Nanobody mutations against the UPF0225 protein E5206_04040

The target was E5206_04040, a UPF0225 family protein from Actinomycetes, possibly represented here by a single domain. Its binding site took in several strands, part of a helix, a long loop and the end of the chain.

Target sequence: MTYPDAGNCPCLSGEQYSGCCGRFHRGDAEAPTAEQLMRSRYSAFVVLDAGYLLRTWHPDTRPAGLELDPAIQWRRLDIVSTSRGGPLDSEGTVEFQAHFRHDGERGVQHETSRFVRVARRWYYLDGVVAA

Starting nanobody: QVQLQESGGGSVQAGGSLKLSCAASGRTFRTYLMGWFRQAPGQDREFVATISRFNLKNYADSVKGRFTISRDNAKNTGYLQMNSLKPEDTAVYYCAASRFSWTTREEQYDYWGQGTQVTVSS

Every structure and outcome here was computed rather than measured, so the effects on binding may be mistaken. Residues are numbered sequentially along each chain, without an antibody numbering scheme.

The nanobody's CDR1 lay by the target's C-terminal residues. CDR2 met the target's Phe45, Trp74 and Phe100 and the loop around Leu66, while CDR3 ran along the target's Gly127 to Val129 and reached its Trp57. Each mutant was built on, and compared with, the current lead, initially the starting nanobody. Mutations always refer to the binder.

The first mutant was Asn55→Phe/Ser101→Phe. Asn55 in CDR2 had hydrogen-bonded to the target's Asp69, and Ser101 in CDR3 to its Glu111 and Tyr124, as well as pairing backbones with Gly127. The modelled interaction got weaker. Phe55 packed on target Asp69 and His102, and Phe101 on target Phe45 and Glu111. The backbone pairing survived, but the rings probably compensated poorly for the lost side-chain hydrogen bonds.

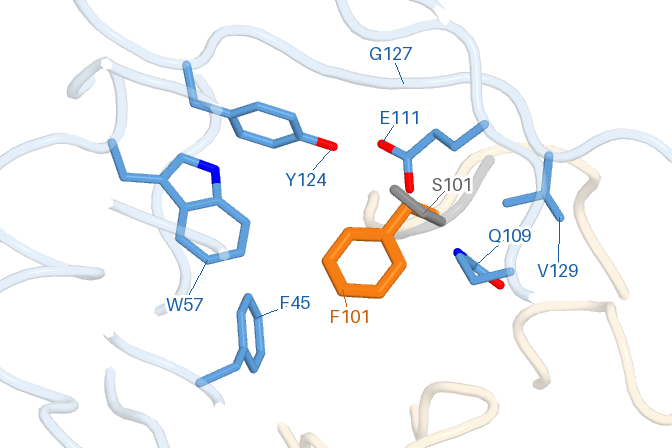
Ser101→Phe near target Phe45, Glu111 and Tyr124, with the old side chain gray, the new one orange and target residues blue. Here and below, any dashes link polar atoms that lie close in one sampled model; the text counts only contacts that most of the models share.

Arg53→Lys changed a CDR2 residue that packed on the target's Phe100 and hydrogen-bonded to its Gln109 and Val108 backbone. This mutant came out ahead in the prediction and became the current lead. Lysine kept the Phe100 and Val108 contacts and packed on Gln109. Binder Thr31, Phe54 and Lys57 gained contacts with target Ala131, Phe45 and Glu67, respectively, suggesting that the slimmer side chain let the loops settle more closely.

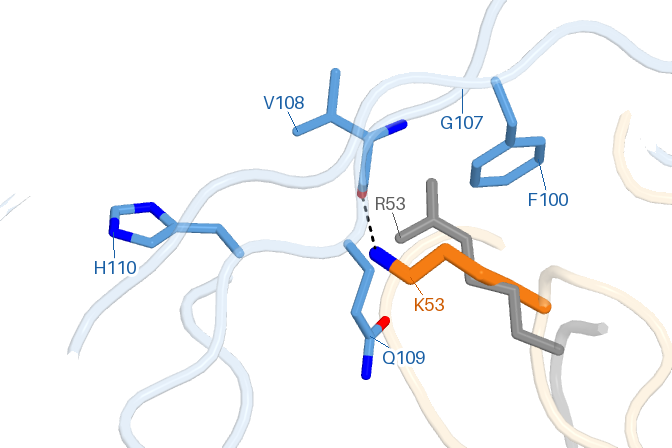
Arg53→Lys beside target Phe100, Val108 and Gln109.

In Thr31→Ser/Tyr32→Trp/Phe54→Asp, the two CDR1 residues had rested on the target's Ala131 and Val129, and Phe54 among its Phe45, Ile72, Trp74, Phe100 and Gln109. The predicted effect was strongly negative, and no reliable binding arrangement emerged. Putting a charge into that largely hydrophobic pocket was a plausible cause, though the mutations were not separated.

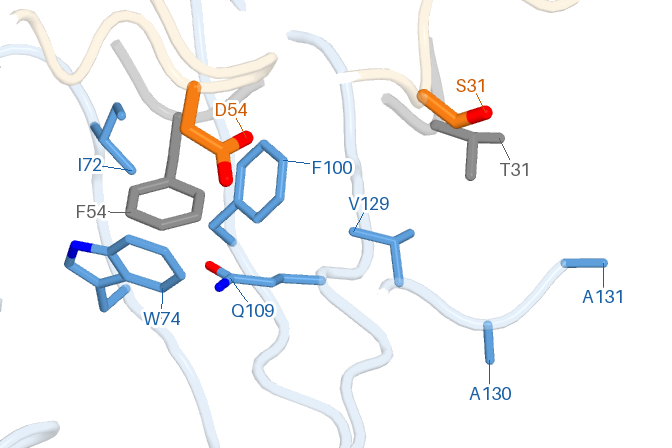
Phe54→Asp and Thr31→Ser with target Ile72, Trp74, Phe100 and Ala131.

Tyr32→Leu/Asn55→Gly/Ser101→Ala replaced the side chains touching the target's Val129, Asp69, and Glu111 and Tyr124, respectively. By the model, it was less likely to bind. Leu32 found no stable partner and Gly55 only grazed the target, while Ala101 packed on target Glu111 and Gly127 and kept the backbone bond. Losing the hydrogen bond to Asp69 may have contributed.

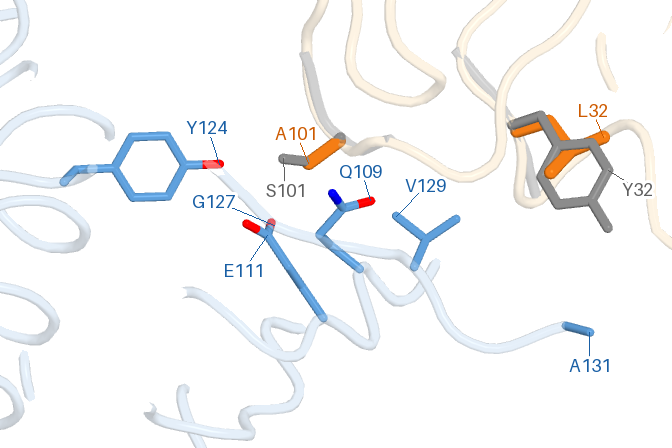
Ser101→Ala and Tyr32→Leu near target Glu111, Tyr124, Gly127 and Val129.

Next came Thr31→Ser/Lys53→Trp/Lys57→Thr. Thr31 had touched the target's Ala131, Lys53 its Phe100, Val108 and Gln109, and Lys57 the backbone of its Glu67. The combination was expected to hurt. The nanobody shifted, bringing Ser31 to target Gln109 and Val129, Trp53 onto target Trp74 and Gln109, and Thr57 out of steady contact. Binder Phe54 lost target Ile72, Trp74 and Phe100, perhaps crowded out by the bulky tryptophan.

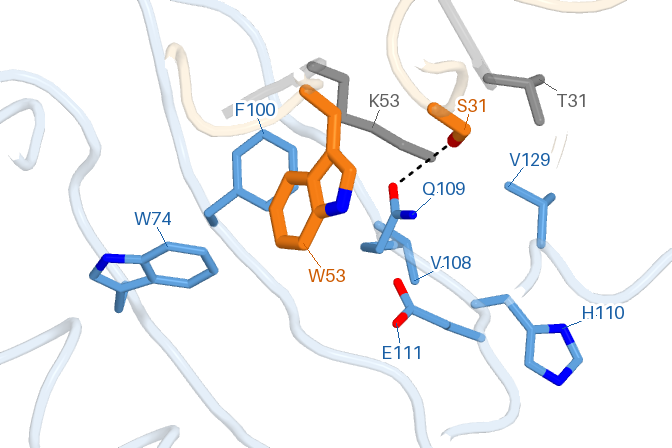
Lys53→Trp and Thr31→Ser with target Trp74, Phe100, Gln109 and Val129.

Thr31→Ser/Asn55→Gly trimmed the residues contacting the target's Ala131 and Asp69. The modelled interaction became much weaker. Ser31 still packed on Ala131, but Gly55 merely brushed target Glu67 and Asp69. The missing hydrogen bond and a more flexible CDR2 were possible causes, although the contacts did not explain why this drop exceeded that of the earlier Gly55 mutant.

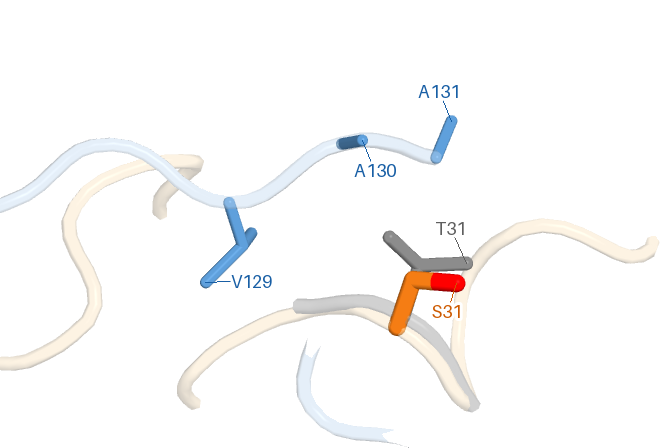
Thr31→Ser beside target Val129, Ala130 and Ala131.

Tyr32→Thr removed the CDR1 ring that lay on the target's Val129. The prediction was essentially unchanged, and the current lead stayed. Threonine made no lasting contact, so the tyrosine's packing apparently contributed little.

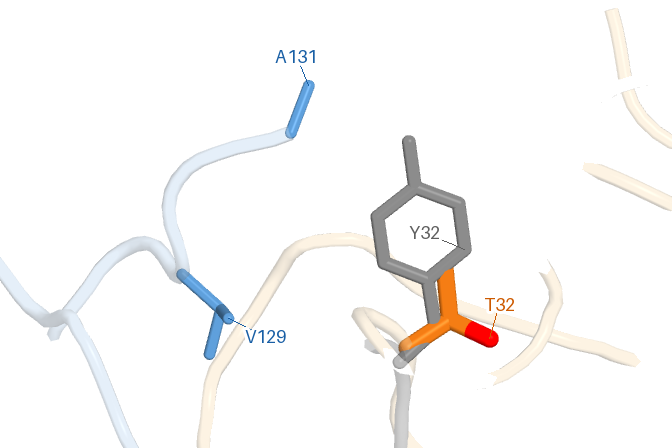
Tyr32→Thr near target Val129 and Ala131.

Asn58→Leu altered a CDR2 residue hydrogen-bonded to the backbone of the target's Gly65. This single mutation came out far behind in the prediction. Leucine packed on target Pro63, while binder Thr31, Ser101 and Trp102 lost their packing on target Ala131, Glu111 and Leu66. Leucine is similar in size to asparagine but its side chain cannot hydrogen-bond, so the Gly65 bond probably helped position the wider interface.

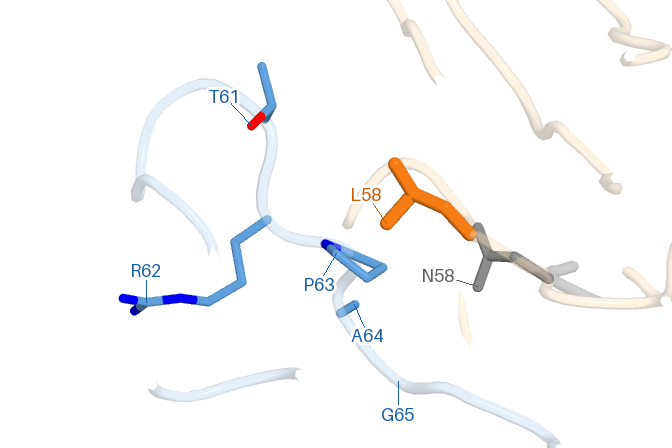
Asn58→Leu beside target Pro63, Ala64 and Gly65.

Thr31→Leu/Phe54→Ile changed the contact with the target's Ala131 and the ring in its aromatic pocket. The predicted effect was negative. Leu31 still reached Ala131, but Ile54 retained only target Trp74 and Phe100, and binder Lys53 lost its packing on that Phe100. Hydrophobicity alone seemed insufficient, since a branched side chain spans less of the pocket than a flat ring.

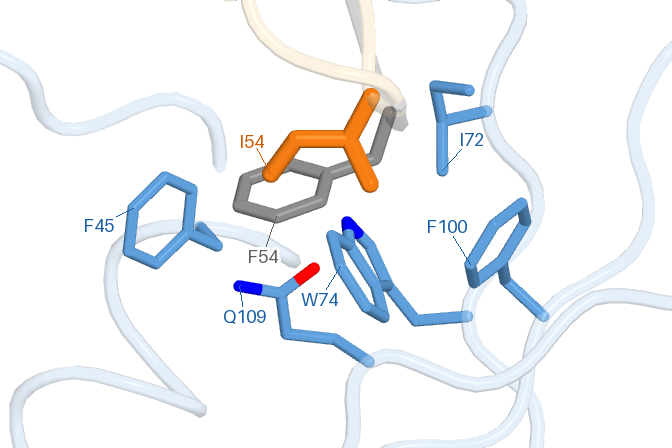
Phe54→Ile among target Phe45, Ile72, Trp74, Phe100 and Gln109.

In Asn58→Asp/Arg99→Ser/Ser101→Asp, the original residues had bonded to the target's backbone at Gly65, Val129 and Gly127, with Ser101 also bonding to its Glu111 and Tyr124. This mutant was far less likely to bind, by the model, which could not place it with confidence. Aspartate lacks asparagine's hydrogen-bond donor, and at position 101 it would face the negatively charged Glu111. Either might have mattered.

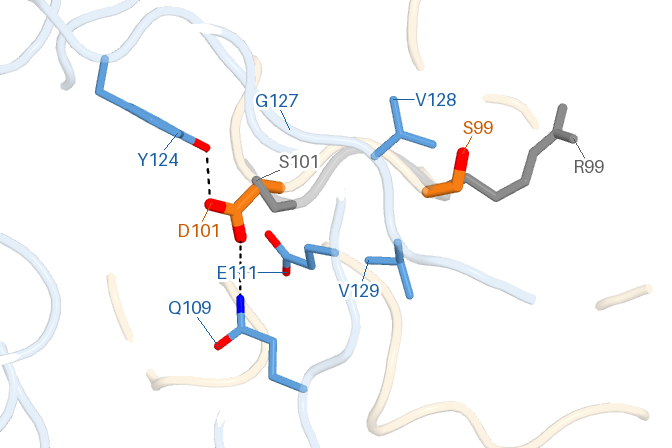
Ser101→Asp and Arg99→Ser with target Glu111, Tyr124, Gly127 and Val129.

Lys57→Phe/Arg99→Ile/Ser101→Asn replaced residues that paired backbones with the target's Glu67, Val129 and Gly127. It was expected to hurt greatly, and the model settled on no trustworthy complex. Backbone bonds still depend on neighboring side chains fitting, and these may not have fitted. Removing two positive charges near an acidic surface was another possible cost.

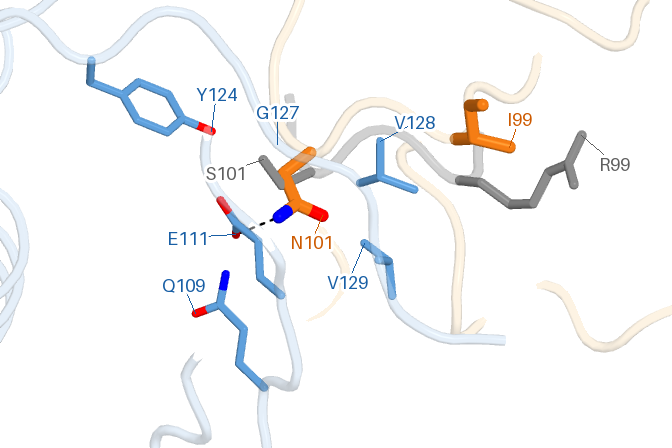
Ser101→Asn and Arg99→Ile near target Glu111, Gly127 and Val129.

Thr31→Asp/Arg99→Tyr changed the residues meeting the target's Ala131 and Val129 backbone. The modelled interaction weakened sharply. Tyr99 kept the backbone bond, but Asp31 had no steady contact. Despite new hydrogen bonds elsewhere, binder Lys53 lost target Phe100 and Val108, and binder Phe54 lost target Phe45. Added negative charge near the target's C-terminal carboxylate may have disturbed the fit.

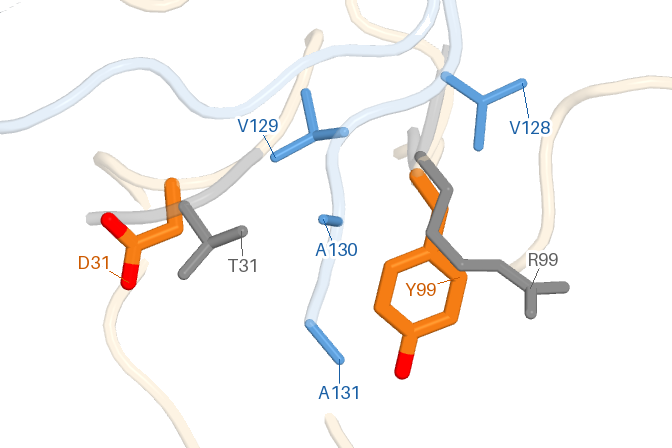
Arg99→Tyr and Thr31→Asp beside target Val128, Val129 and Ala131.

Tyr59→Leu concerned a CDR2 residue that only skimmed the target's Glu67. The predicted effect was neutral, and the mutation was not kept. Leucine made the same faint contact, as might be expected at the rim of an interface.

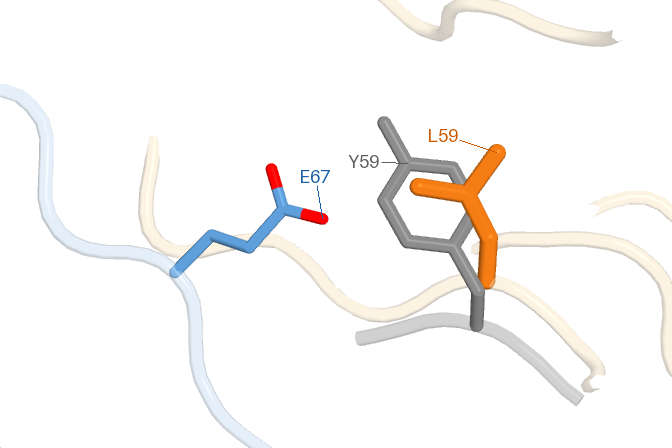
Tyr59→Leu near target Glu67.

Thr31→Tyr/Ser101→Asn enlarged the residue on the target's Ala131 and the one bonded to its Glu111, Tyr124 and Gly127. The pair fell far behind in the prediction, with no dependable docked structure. Limited room at position 101 would fit the other mutants with larger residues there, although each carried additional mutations.

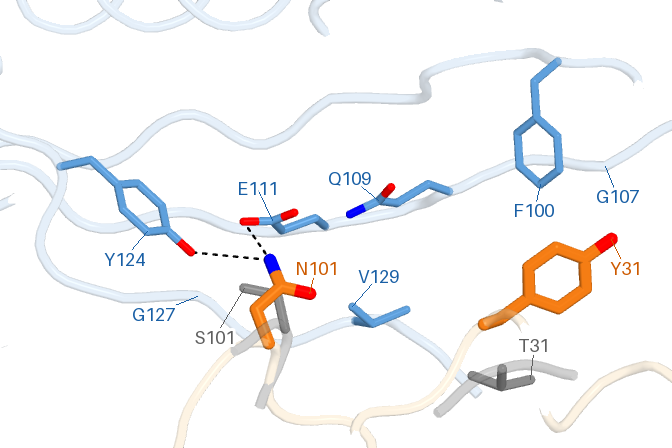
Ser101→Asn and Thr31→Tyr with target Glu111, Tyr124, Gly127 and Val129.

Lys53→Asn/Ser101→Ala shortened the residue against the target's Phe100, Val108 and Gln109 and removed the hydroxyl bonded to its Glu111 and Tyr124. The modelled interaction got stronger, making this the current lead. Asn53 kept the Phe100 packing and Val108 backbone bond, while Ala101 packed on Glu111 and Gly127 and preserved the backbone pairing. Binder Tyr32 and Lys57 gained packing on target Ala131 and Glu67. Compact side chains may have allowed a closer fit. The serine hydroxyl was evidently dispensable here, suggesting that the earlier Ala101 mutant suffered from its other mutations.

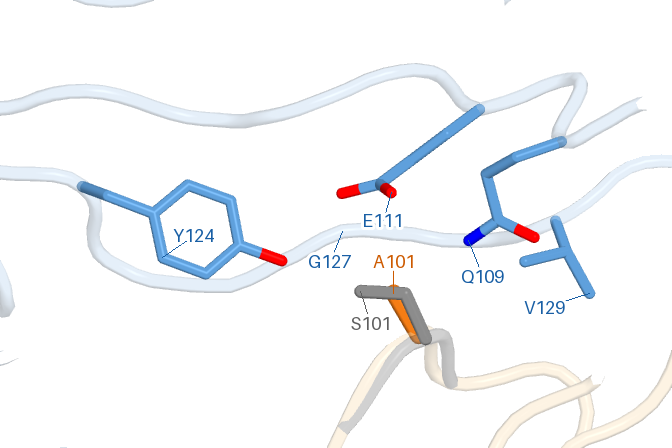
Ser101→Ala beside target Glu111, Tyr124 and Gly127.

In Thr31→Lys/Phe100→Ile/Trp102→Phe, binder Thr31 had by now only grazed the target's Val129 to Ala131, and binder Phe100 its Asp126 to Val128, while Trp102 packed on its Trp57 and Pro63. The mutant was more likely to bind, by the model, and became the current lead. Lys31 packed on Ala131, Ile100 remained peripheral, and Phe102 added target Leu66 to the existing contacts, although binder Phe54 lost target Ile72. The smaller ring may have fitted better, or lysine may have suited the nearby C-terminal carboxylate. Neither was tested alone.

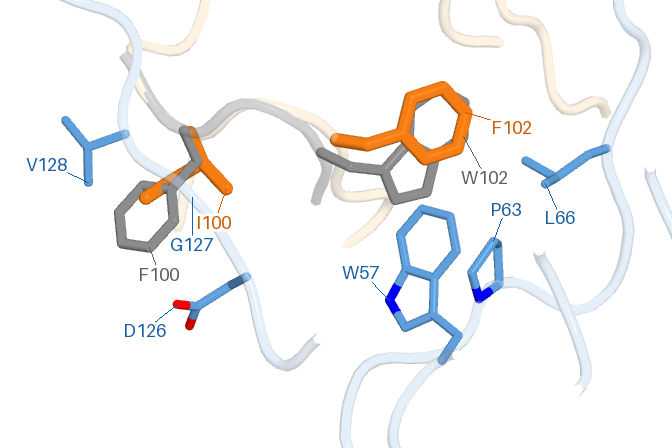
Trp102→Phe and Phe100→Ile with target Trp57, Pro63, Leu66 and Val128.

Tyr32→Leu/Leu56→Tyr/Phe102→Arg followed. Tyr32 had lightly touched the target's Val129 and Ala131, Leu56 had packed on its Phe45, Leu66 and Leu68, and Phe102 on its Trp57, Pro63 and Leu66. The predicted effect was heavily negative. Leu32 made no steady contact, and Tyr56 reached target Trp57 but lost Phe45 and Leu68. Arg102 formed a salt bridge with target Glu111 and a hydrogen bond to Tyr124, but left Pro63 and Leu66. The polar gains apparently could not repay the lost hydrophobic packing.

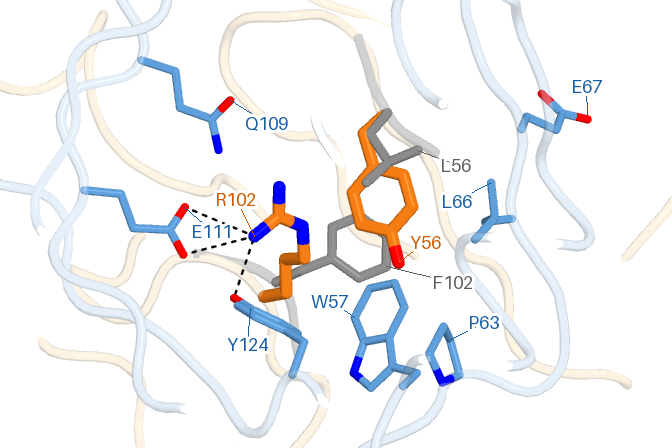
Leu56→Tyr and Phe102→Arg among target Trp57, Pro63, Leu66, Glu111 and Tyr124.

The best design overall carried Thr31→Lys/Arg53→Asn/Phe100→Ile/Ser101→Ala/Trp102→Phe. It came out far ahead of the starting nanobody in the prediction, with a confidently modelled interface.

Final nanobody: QVQLQESGGGSVQAGGSLKLSCAASGRTFRKYLMGWFRQAPGQDREFVATISNFNLKNYADSVKGRFTISRDNAKNTGYLQMNSLKPEDTAVYYCAASRIAFTTREEQYDYWGQGTQVTVSS

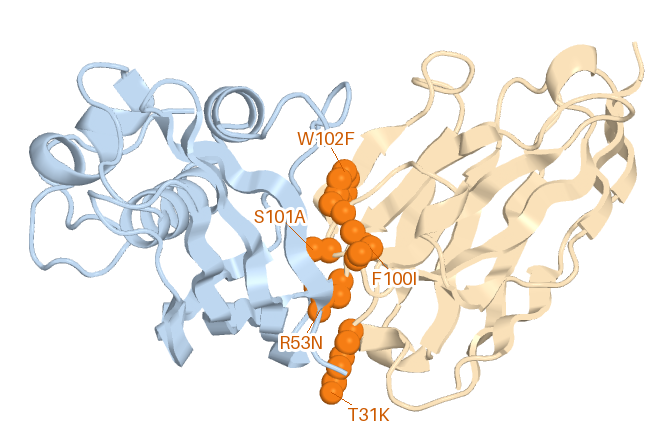
The whole final complex, with the target pale blue, the binder pale orange and side chains that differ from the start as orange spheres.

For this target, the predictions favored hydrophobic packing held in place by hydrogen bonds, many to the target's backbone. The packing came from binder Phe54 against target Phe45, Trp74 and Phe100, Leu56 against target Phe45, Leu66 and Leu68, and Phe102 against target Trp57, Pro63 and Leu66. Asparagines suited binder positions 53, 55 and 58, bonding to target Val108, Asp69 and Gly65, with the clearest evidence at 58. Binder Lys57, Arg99 and a small residue at 101 paired backbones with target Glu67, Val129 and Gly127, while Lys31 rested on the target's last residue. Binder positions 32 and 59 each tolerated a smaller side chain.

The predictions disfavored leucine at binder position 58. On the less certain evidence of combined mutations, they also argued against bulk at 53 or 101, glycine at 55, added acidic residues, and trading the hydrophobic contacts at 54, 56 or 102 for polar ones.